# Minibinder against a DUF3168 protein from Curtobacterium

The target was a DUF3168 domain-containing protein from the bacterium Curtobacterium; DUF marks a domain of unknown function. The sequence used may be only one domain of it.

Target sequence: MSTTLATSDLTKLRDEITAAITAAGITAVAYLPDRLNPPLALVQPGSPYIEPSKTSRPGAVRWAIHHEVILLVAPGDKRHQTVSLDALIEDSLGALVPFGIDQVAQPYSLQIGQNGPSYFAARIQLTTTR

The binder was a 77-residue minibinder that met the target with two helices.

Starting binder sequence: DDDEEELRELREALAEAVFIFLARIMAAVVQAMRRLEEEEAEGLSEEERERPRQRRRRIARSMFRIIQALYDFLLRQ

Predicted complex (target, then binder):
Amino acid sequence: MSTTLATSDLTKLRDEITAAITAAGITAVAYLPDRLNPPLALVQPGSPYIEPSKTSRPGAVRWAIHHEVILLVAPGDKRHQTVSLDALIEDSLGALVPFGIDQVAQPYSLQIGQNGPSYFAARIQLTTTR
Amino acid sequence: DDDEEELRELREALAEAVFIFLARIMAAVVQAMRRLEEEEAEGLSEEERERPRQRRRRIARSMFRIIQALYDFLLRQ
């Protein structure tokens, strides 16, 4: 049984982003698991997900495909969380260079589920042209 | 002019393909190391469990820098 990775270009790209982060030694998932073990990278579609690239020409459309990588660090004191998140960002950016890094949004507190714990988090925005 | 752009596009495509190929292999290796660590973790203290995790992370980081250097090299050819 393989959950055959879909042959579509979108699934393949998501898998490639996930593999790059994993190769850098960071746990990467495409969906939140039932139990979180930070540090963790979540790879998800951006907003907008797909739009025509500005380099498109009539008859030769190219696509801008947007992804977000959400980084989470373990709960702890504020100083340790900040240092840990900065390190996780640095490592993730190194892995994501081929995928078109747009920006890292301001870190924020992310609550997982209703009444669940909050995690210090960052969002890396990617645009890949295909 | 057209030959120069075509060559650059080929180099970029090659660099991306090599990077992704090696990253997938490395990701599989990292995941295999994690599974082995989990199998060997029975009965170990948290300190004893953390040592192989740190070793794995160092190995992954070191090998990944080699992949990045190769990617940068291919883009500059």

The site was mostly helical and rich in small residues: target A19, A20, T22, A23 and A24 on one stretch, and G94, A95, V97, P98 and F99 on another. Target K12 and E16 added charge at one side, and G25 sat in a loop. A surface like this offers shallow, greasy ground with few polar handles.

In the starting model, binder helix 1 placed F19 on target P98, I20 on E16, M26 on A23, and A27 on A19 and T22. Helix 2 placed F64 among A23, A24 and A95, and Y71 on P98, while Q68 hydrogen-bonded to the backbone of G94. Binder R61 formed a salt bridge with target D91.

All structures and all binding outcomes on this page were computed by a prediction model; nothing was measured in a laboratory. Each step changed the parent, meaning the best design so far.

## 1. I20V and R57H

This step looked at I20V and R57H. Predicted call: reduces binding. The parent was kept. On helix 1, I20 had rested on target E16; on helix 2, R57 had only brushed G25. With both mutations the model no longer placed the binder reliably, so there were no new contacts to read. Valine is only a little smaller than isoleucine and just as greasy, and R57 had little contact to lose, so the old contacts did not explain the drop.

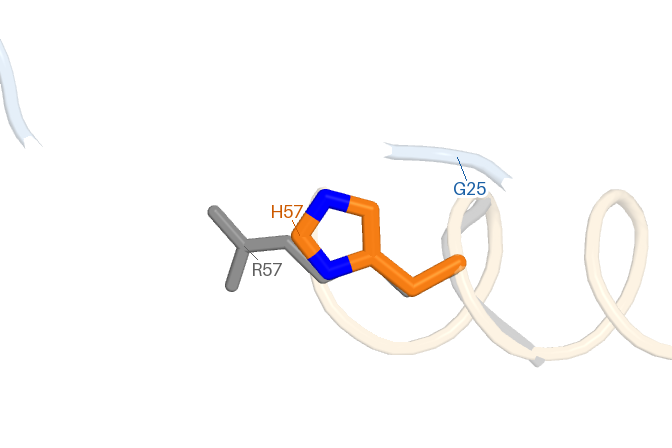
R57H near target G25, with the old side chain in gray, the new one in orange and the target in blue, laid onto the earlier design's pose. These views use one predicted model apiece and draw its polar contacts as dashes; a bond that most other predictions lack is treated as absent in the text.

## 2. D72Y

Carrying D72Y, the binder was predicted to bind better than the parent, and it became the new parent. Position 72 is on helix 2, next to Y71. The aspartate had made no steady contact with the target, whereas the tyrosine lightly touched target V97. A likely reason is that an aromatic ring suits a greasy neighbor better than a negative charge does, though the new contact was slight.

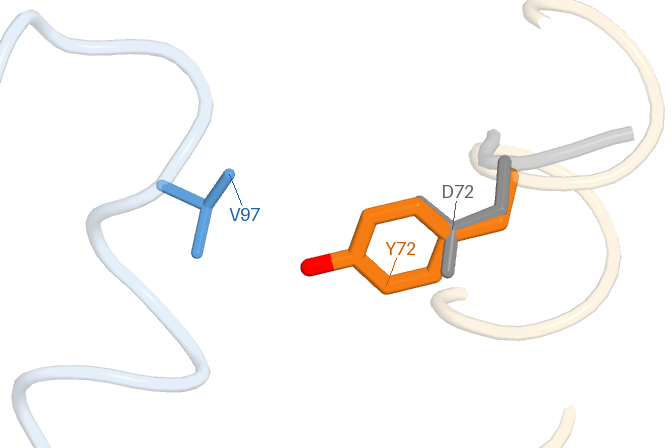
D72Y beside target V97.

## 3. A27Q and Q31S

Under the A27Q and Q31S variant, interaction with the target was predicted to be disfavoured, and the parent stayed in place. Both positions are on helix 1. A27 had sat against target A19 and T22, and Q31 against T22. The variant gave no dependable placement. Glutamine is larger and more polar than alanine, which probably suited the small residues around position 27 poorly. Q31S shortened a side chain at the same time, so the two effects could not be separated.

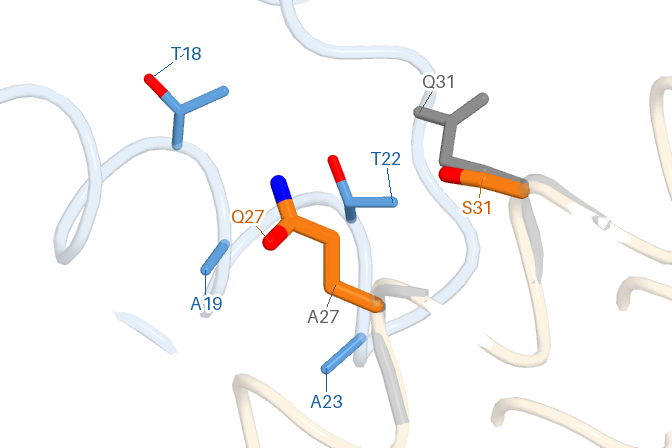
A27Q and Q31S near target T18, A19, T22 and A23.

## 4. I20T and Q31I

On the matter of I20T and Q31I, binding was predicted to suffer badly. The parent was unchanged. Binder I20 had packed against target E16, and Q31 against T22, but the model could not settle on a binding mode for the variant. Threonine is smaller and more polar than isoleucine, so lost greasy surface at position 20 may have contributed. Q31I changed a polar side chain to a greasy one in the same step, and its share was unknown.

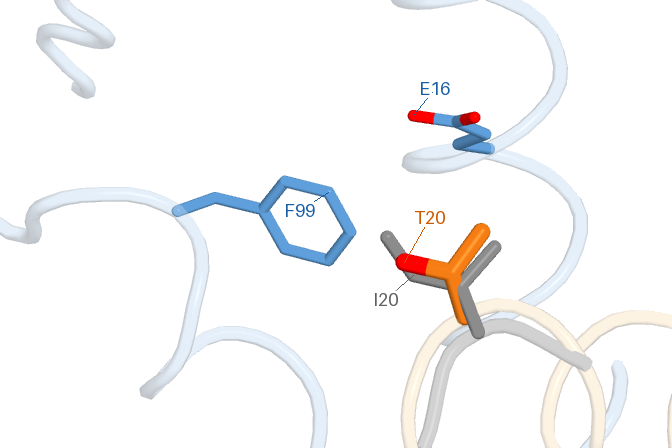
I20T near target E16 and F99, laid onto the earlier design's pose.

## 5. E16R and R57Q

This step looked at E16R and R57Q. Predicted call: enhances binding. Both mutations went into the new parent. On helix 1, binder E16 had only grazed target P98, while R16 lay firmly against it. On helix 2, Q57 kept the light touch on G25 but lost the one on P39. Binder Y71 also gained a contact with V97. The longer arginine probably covered P98 better, even though it came close to target R130, which carries the same charge. The pair was not split, so neither mutation could be credited alone.

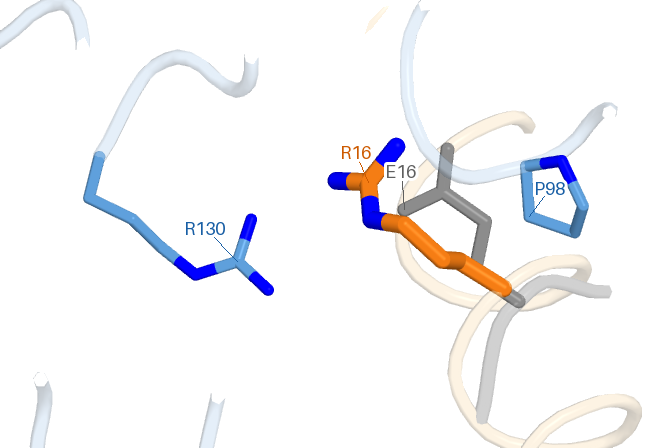
E16R near target P98 and R130.

## 6. A27K

Carrying A27K, the binder was predicted to bind far worse than the parent, which was retained. Binder A27 had packed against target A19, T22 and A23, all small residues. With lysine there, no trustworthy complex was produced. This mutation was tested alone, so the predicted loss belongs to it. The likely reason is that a long, charged side chain did not suit a tight, mostly greasy spot.

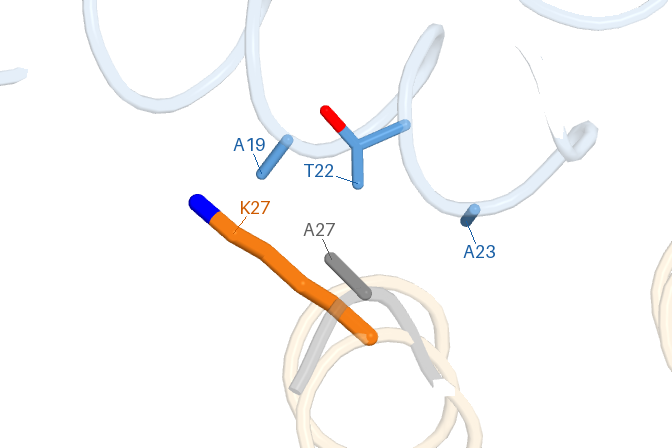
A27K near target A19, T22 and A23.

## 7. A23S and R53K

Under the A23S and R53K variant, interaction with the target was predicted to be favoured, and this became the parent. On helix 1, binder A23 had lightly touched target A19, A20 and A23; S23 packed against A20. Binder F19 also gained a contact with A95. On helix 2, neither R53 nor K53 steadily reached the target. Serine is still small, which probably let it sit close to the target's alanines. The mutations were made together, so this remains a suggestion.

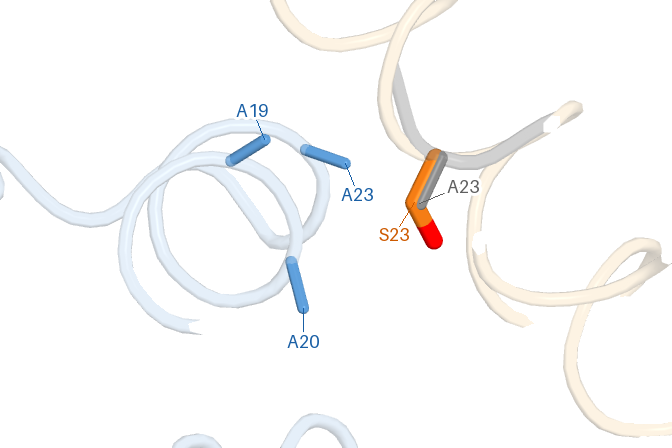
A23S near target A19, A20 and A23.

## 8. R61Y and Y71F

On the matter of R61Y and Y71F, binding was predicted to suffer severely. The parent was not replaced. Both positions are on helix 2. R61 had been in light contact with target A24 and D91, and Y71 had packed on V97 and P98. The variant had no reliable pose. Y71F removed only a hydroxyl, while R61Y took away a positive charge near the negative D91, which may have mattered more. The step did not test them apart.

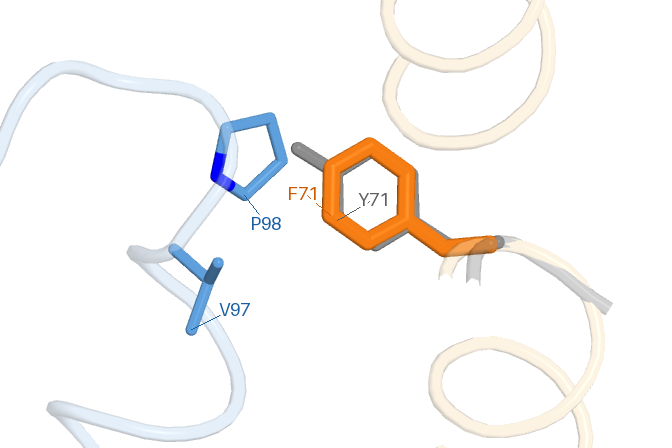
Y71F near target V97 and P98, laid onto the earlier design's pose.

## 9. A13E

This step looked at A13E. Predicted call: does nothing to binding. The parent was kept. Position 13 is on helix 1, and neither the alanine nor the glutamate made steady contact with the target. That probably explains why adding a negative charge there changed so little.

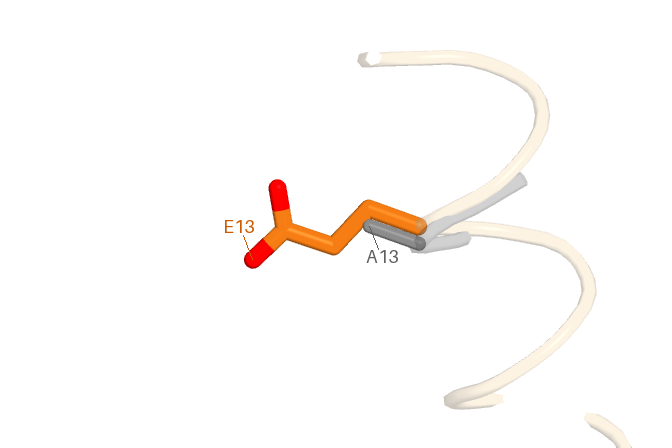
A13E, with no target residue close enough to be drawn.

## 10. M26L and M63L

Carrying M26L and M63L, the binder was predicted to bind better than the parent, and it took over that role. On helix 1, L26 packed on target A23 just as M26 had. On helix 2, position 63 made no steady contact before or after. Binder S23 even lost its contact with A20. Both mutations swapped one greasy side chain for another, and the contacts did not explain the gain.

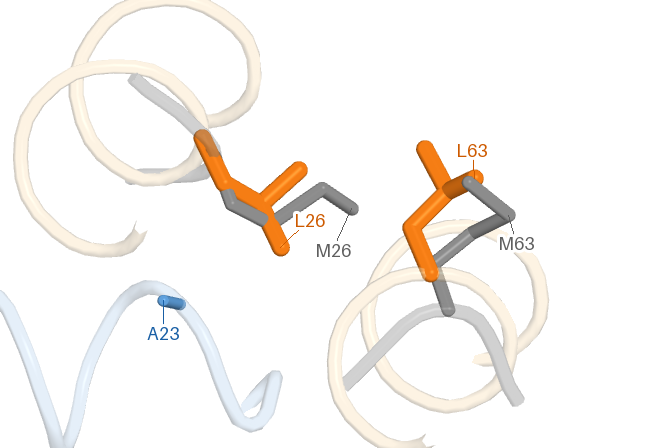
M26L and M63L, with target A23 drawn.

## 11. I20K, R24W, A60V and Y72W

Under the I20K, R24W, A60V and Y72W variant, interaction with the target was predicted to be strongly disfavoured, and the parent stood. On helix 1, K20 formed a salt bridge with target E16 but lost I20's contact with F99. W24 swapped a light touch on E16 for one on D15 and kept the one on A19. On helix 2, V60 still brushed A23 and G25, and W72 packed more fully on V97. Binder Q31 lost T22. The salt bridge probably did not make up for the greasy contact lost at position 20, but four mutations moved at once.

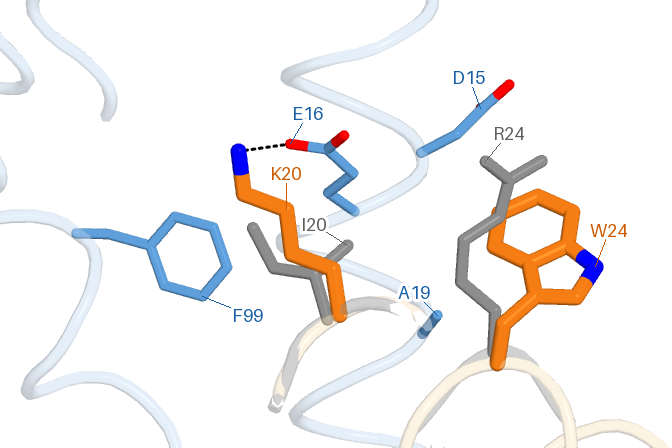
I20K and R24W near target D15, E16, A19 and F99.

## 12. L7A, Q31E, L70I and L74I

On the matter of L7A, Q31E, L70I and L74I, binding was predicted to improve. All four mutations were carried forward. On helix 1, Q31 had packed on target T22, and E31 gave that contact up. Position 7 on helix 1 and positions 70 and 74 on helix 2 made no steady contact before or after. Binder S23 regained its contact with A20, which may have helped, but the contacts did not show which mutation mattered.

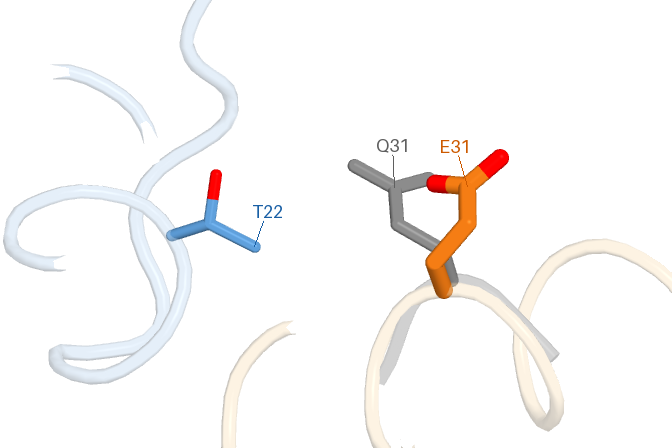
Q31E near target T22.

## 13. S23A, V29I, L63A and Q68E

This step looked at S23A, V29I, L63A and Q68E. Predicted call: reduces binding. The parent remained. On helix 2, Q68 had hydrogen-bonded to the backbone of target G94, while E68 only brushed that residue. On helix 1, A23 touched target A19, A20 and A23 lightly where S23 had packed on A20, and A27 gained a contact with A23. Positions 29 and 63 did not steadily reach the target. The lost hydrogen bond is a plausible cause, though not an isolated one.

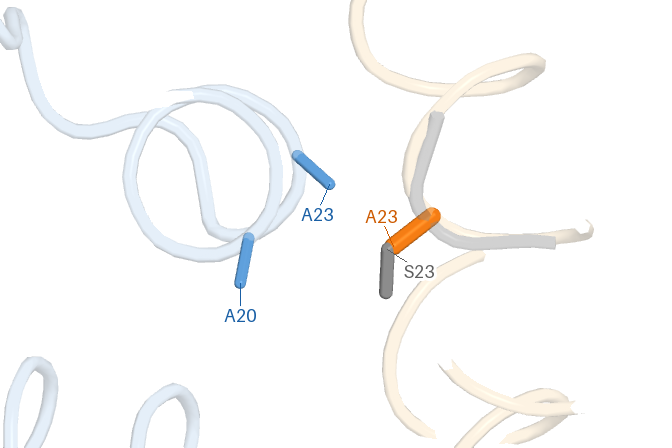
S23A near target A20 and A23.

## 14. I20V and R24L

Carrying I20V and R24L, the binder was predicted to bind about as well as the parent, which was kept. On helix 1, V20 held the same contacts with target E16 and F99 as I20 had. L24 packed on A19 but gave up light touches on K12 and E16, and S23 lost A20. Valine is still greasy, which probably helped it stand in for isoleucine.

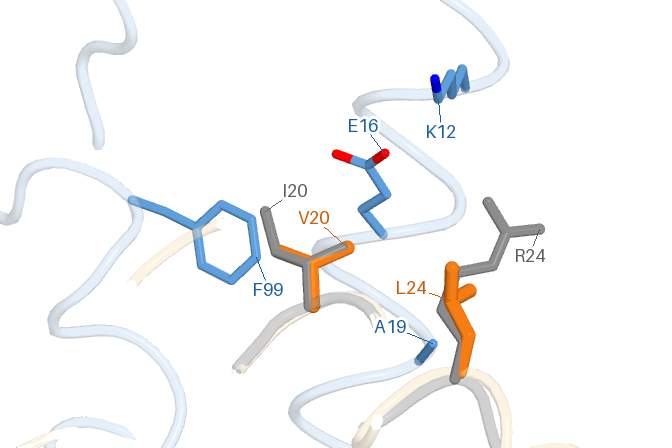
I20V and R24L near target K12, E16, A19 and F99.

## 15. V30M, A60F, Q68F and Y72F

Under the V30M, A60F, Q68F and Y72F variant, interaction with the target was predicted to be heavily disfavoured. The parent did not change. V30 on helix 1 had packed on target T22. On helix 2, A60 had brushed A23 and G25, Q68 had hydrogen-bonded to the backbone of G94, and Y72 had lightly touched V97. The model found no convincing placement for the variant. A phenylalanine side chain cannot form the hydrogen bond Q68 had made, which may be part of the loss.

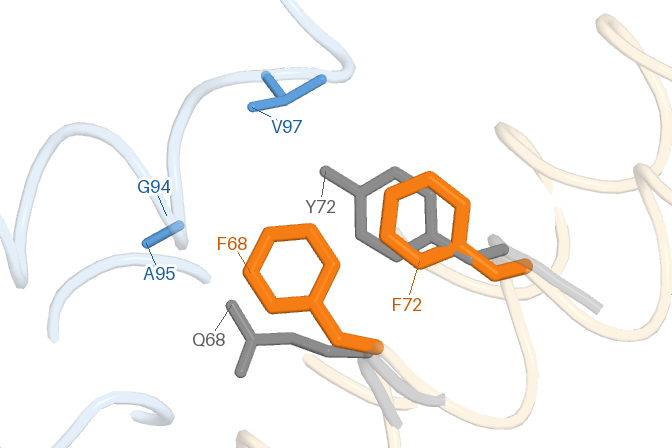
Q68F and Y72F near target G94, A95 and V97, laid onto the earlier design's pose.

## 16. A28G and Q77L

On the matter of A28G and Q77L, binding was predicted to be unaffected, and the parent was kept. Position 28 is on helix 1 and position 77 is in a loop. Neither made steady contact with the target before or after, which fits the flat result.

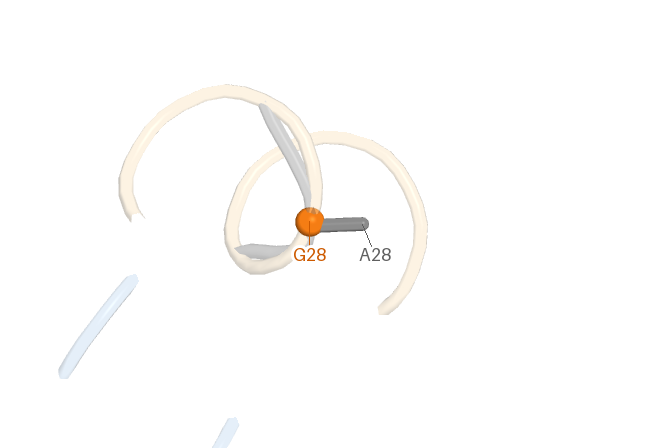
A28G, with no target residue close enough to be drawn.

## Final design

The best design was the parent set at step 12, predicted to bind far better than the start.

Final binder sequence: DDDEEEARELREALARAVFIFLSRILAAVVEAMRRLEEEEAEGLSEEERERPKQRRQRIARSLFRIIQAIYYFILRQ

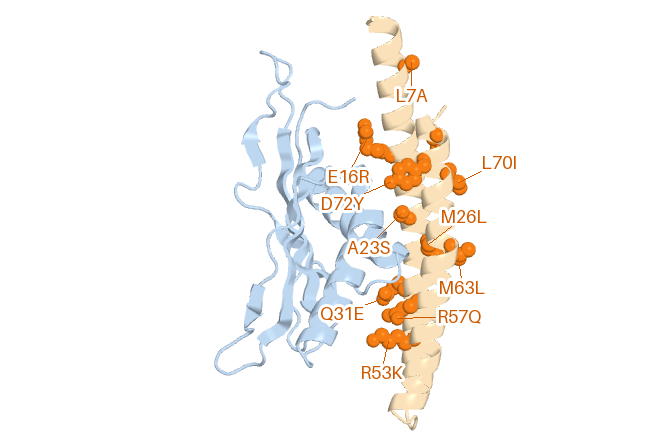
The whole final complex, with the target in pale blue, the binder in pale orange and the side chains that differ from the start as orange spheres.

## What this target wants from a binder

The predictions favored a greasy, closely fitted interface with a few polar contacts. Binder F19, F64 and Y71 supplied aromatic surface against the target's alanines, V97 and P98. F19 and F64 were never varied, so their importance is inferred from contacts alone.

Position 27 gave the clearest lesson: keep it small. Lysine alone was predicted to be very harmful, and glutamine was in a losing pair. Position 23 also appeared to suit a small residue, with serine modestly supported over alanine. Position 20 favored a greasy side chain. Isoleucine served throughout, valine had mixed results in two pairs, and threonine and lysine appeared only in variants that fared much worse. Leucine at 26 and valine at 30 completed the greasy contacts on helix 1.

Among polar positions, Q68 looked worth keeping for its hydrogen bond to the backbone of target G94, since both replacements came in losing groups. R61 was best left near D91, and arginine at 16 was favored beside P98, each with the doubt of a paired test. Tyrosine at 72 was favored over aspartate on its own evidence, while tryptophan and phenylalanine there were tried only in losing groups. The contact between Q31 and T22 seemed dispensable, as the final design did without it.

What to avoid, on these predictions, is a long or charged side chain at position 27, polar replacements at 20, and loss of the hydrogen bond at 68.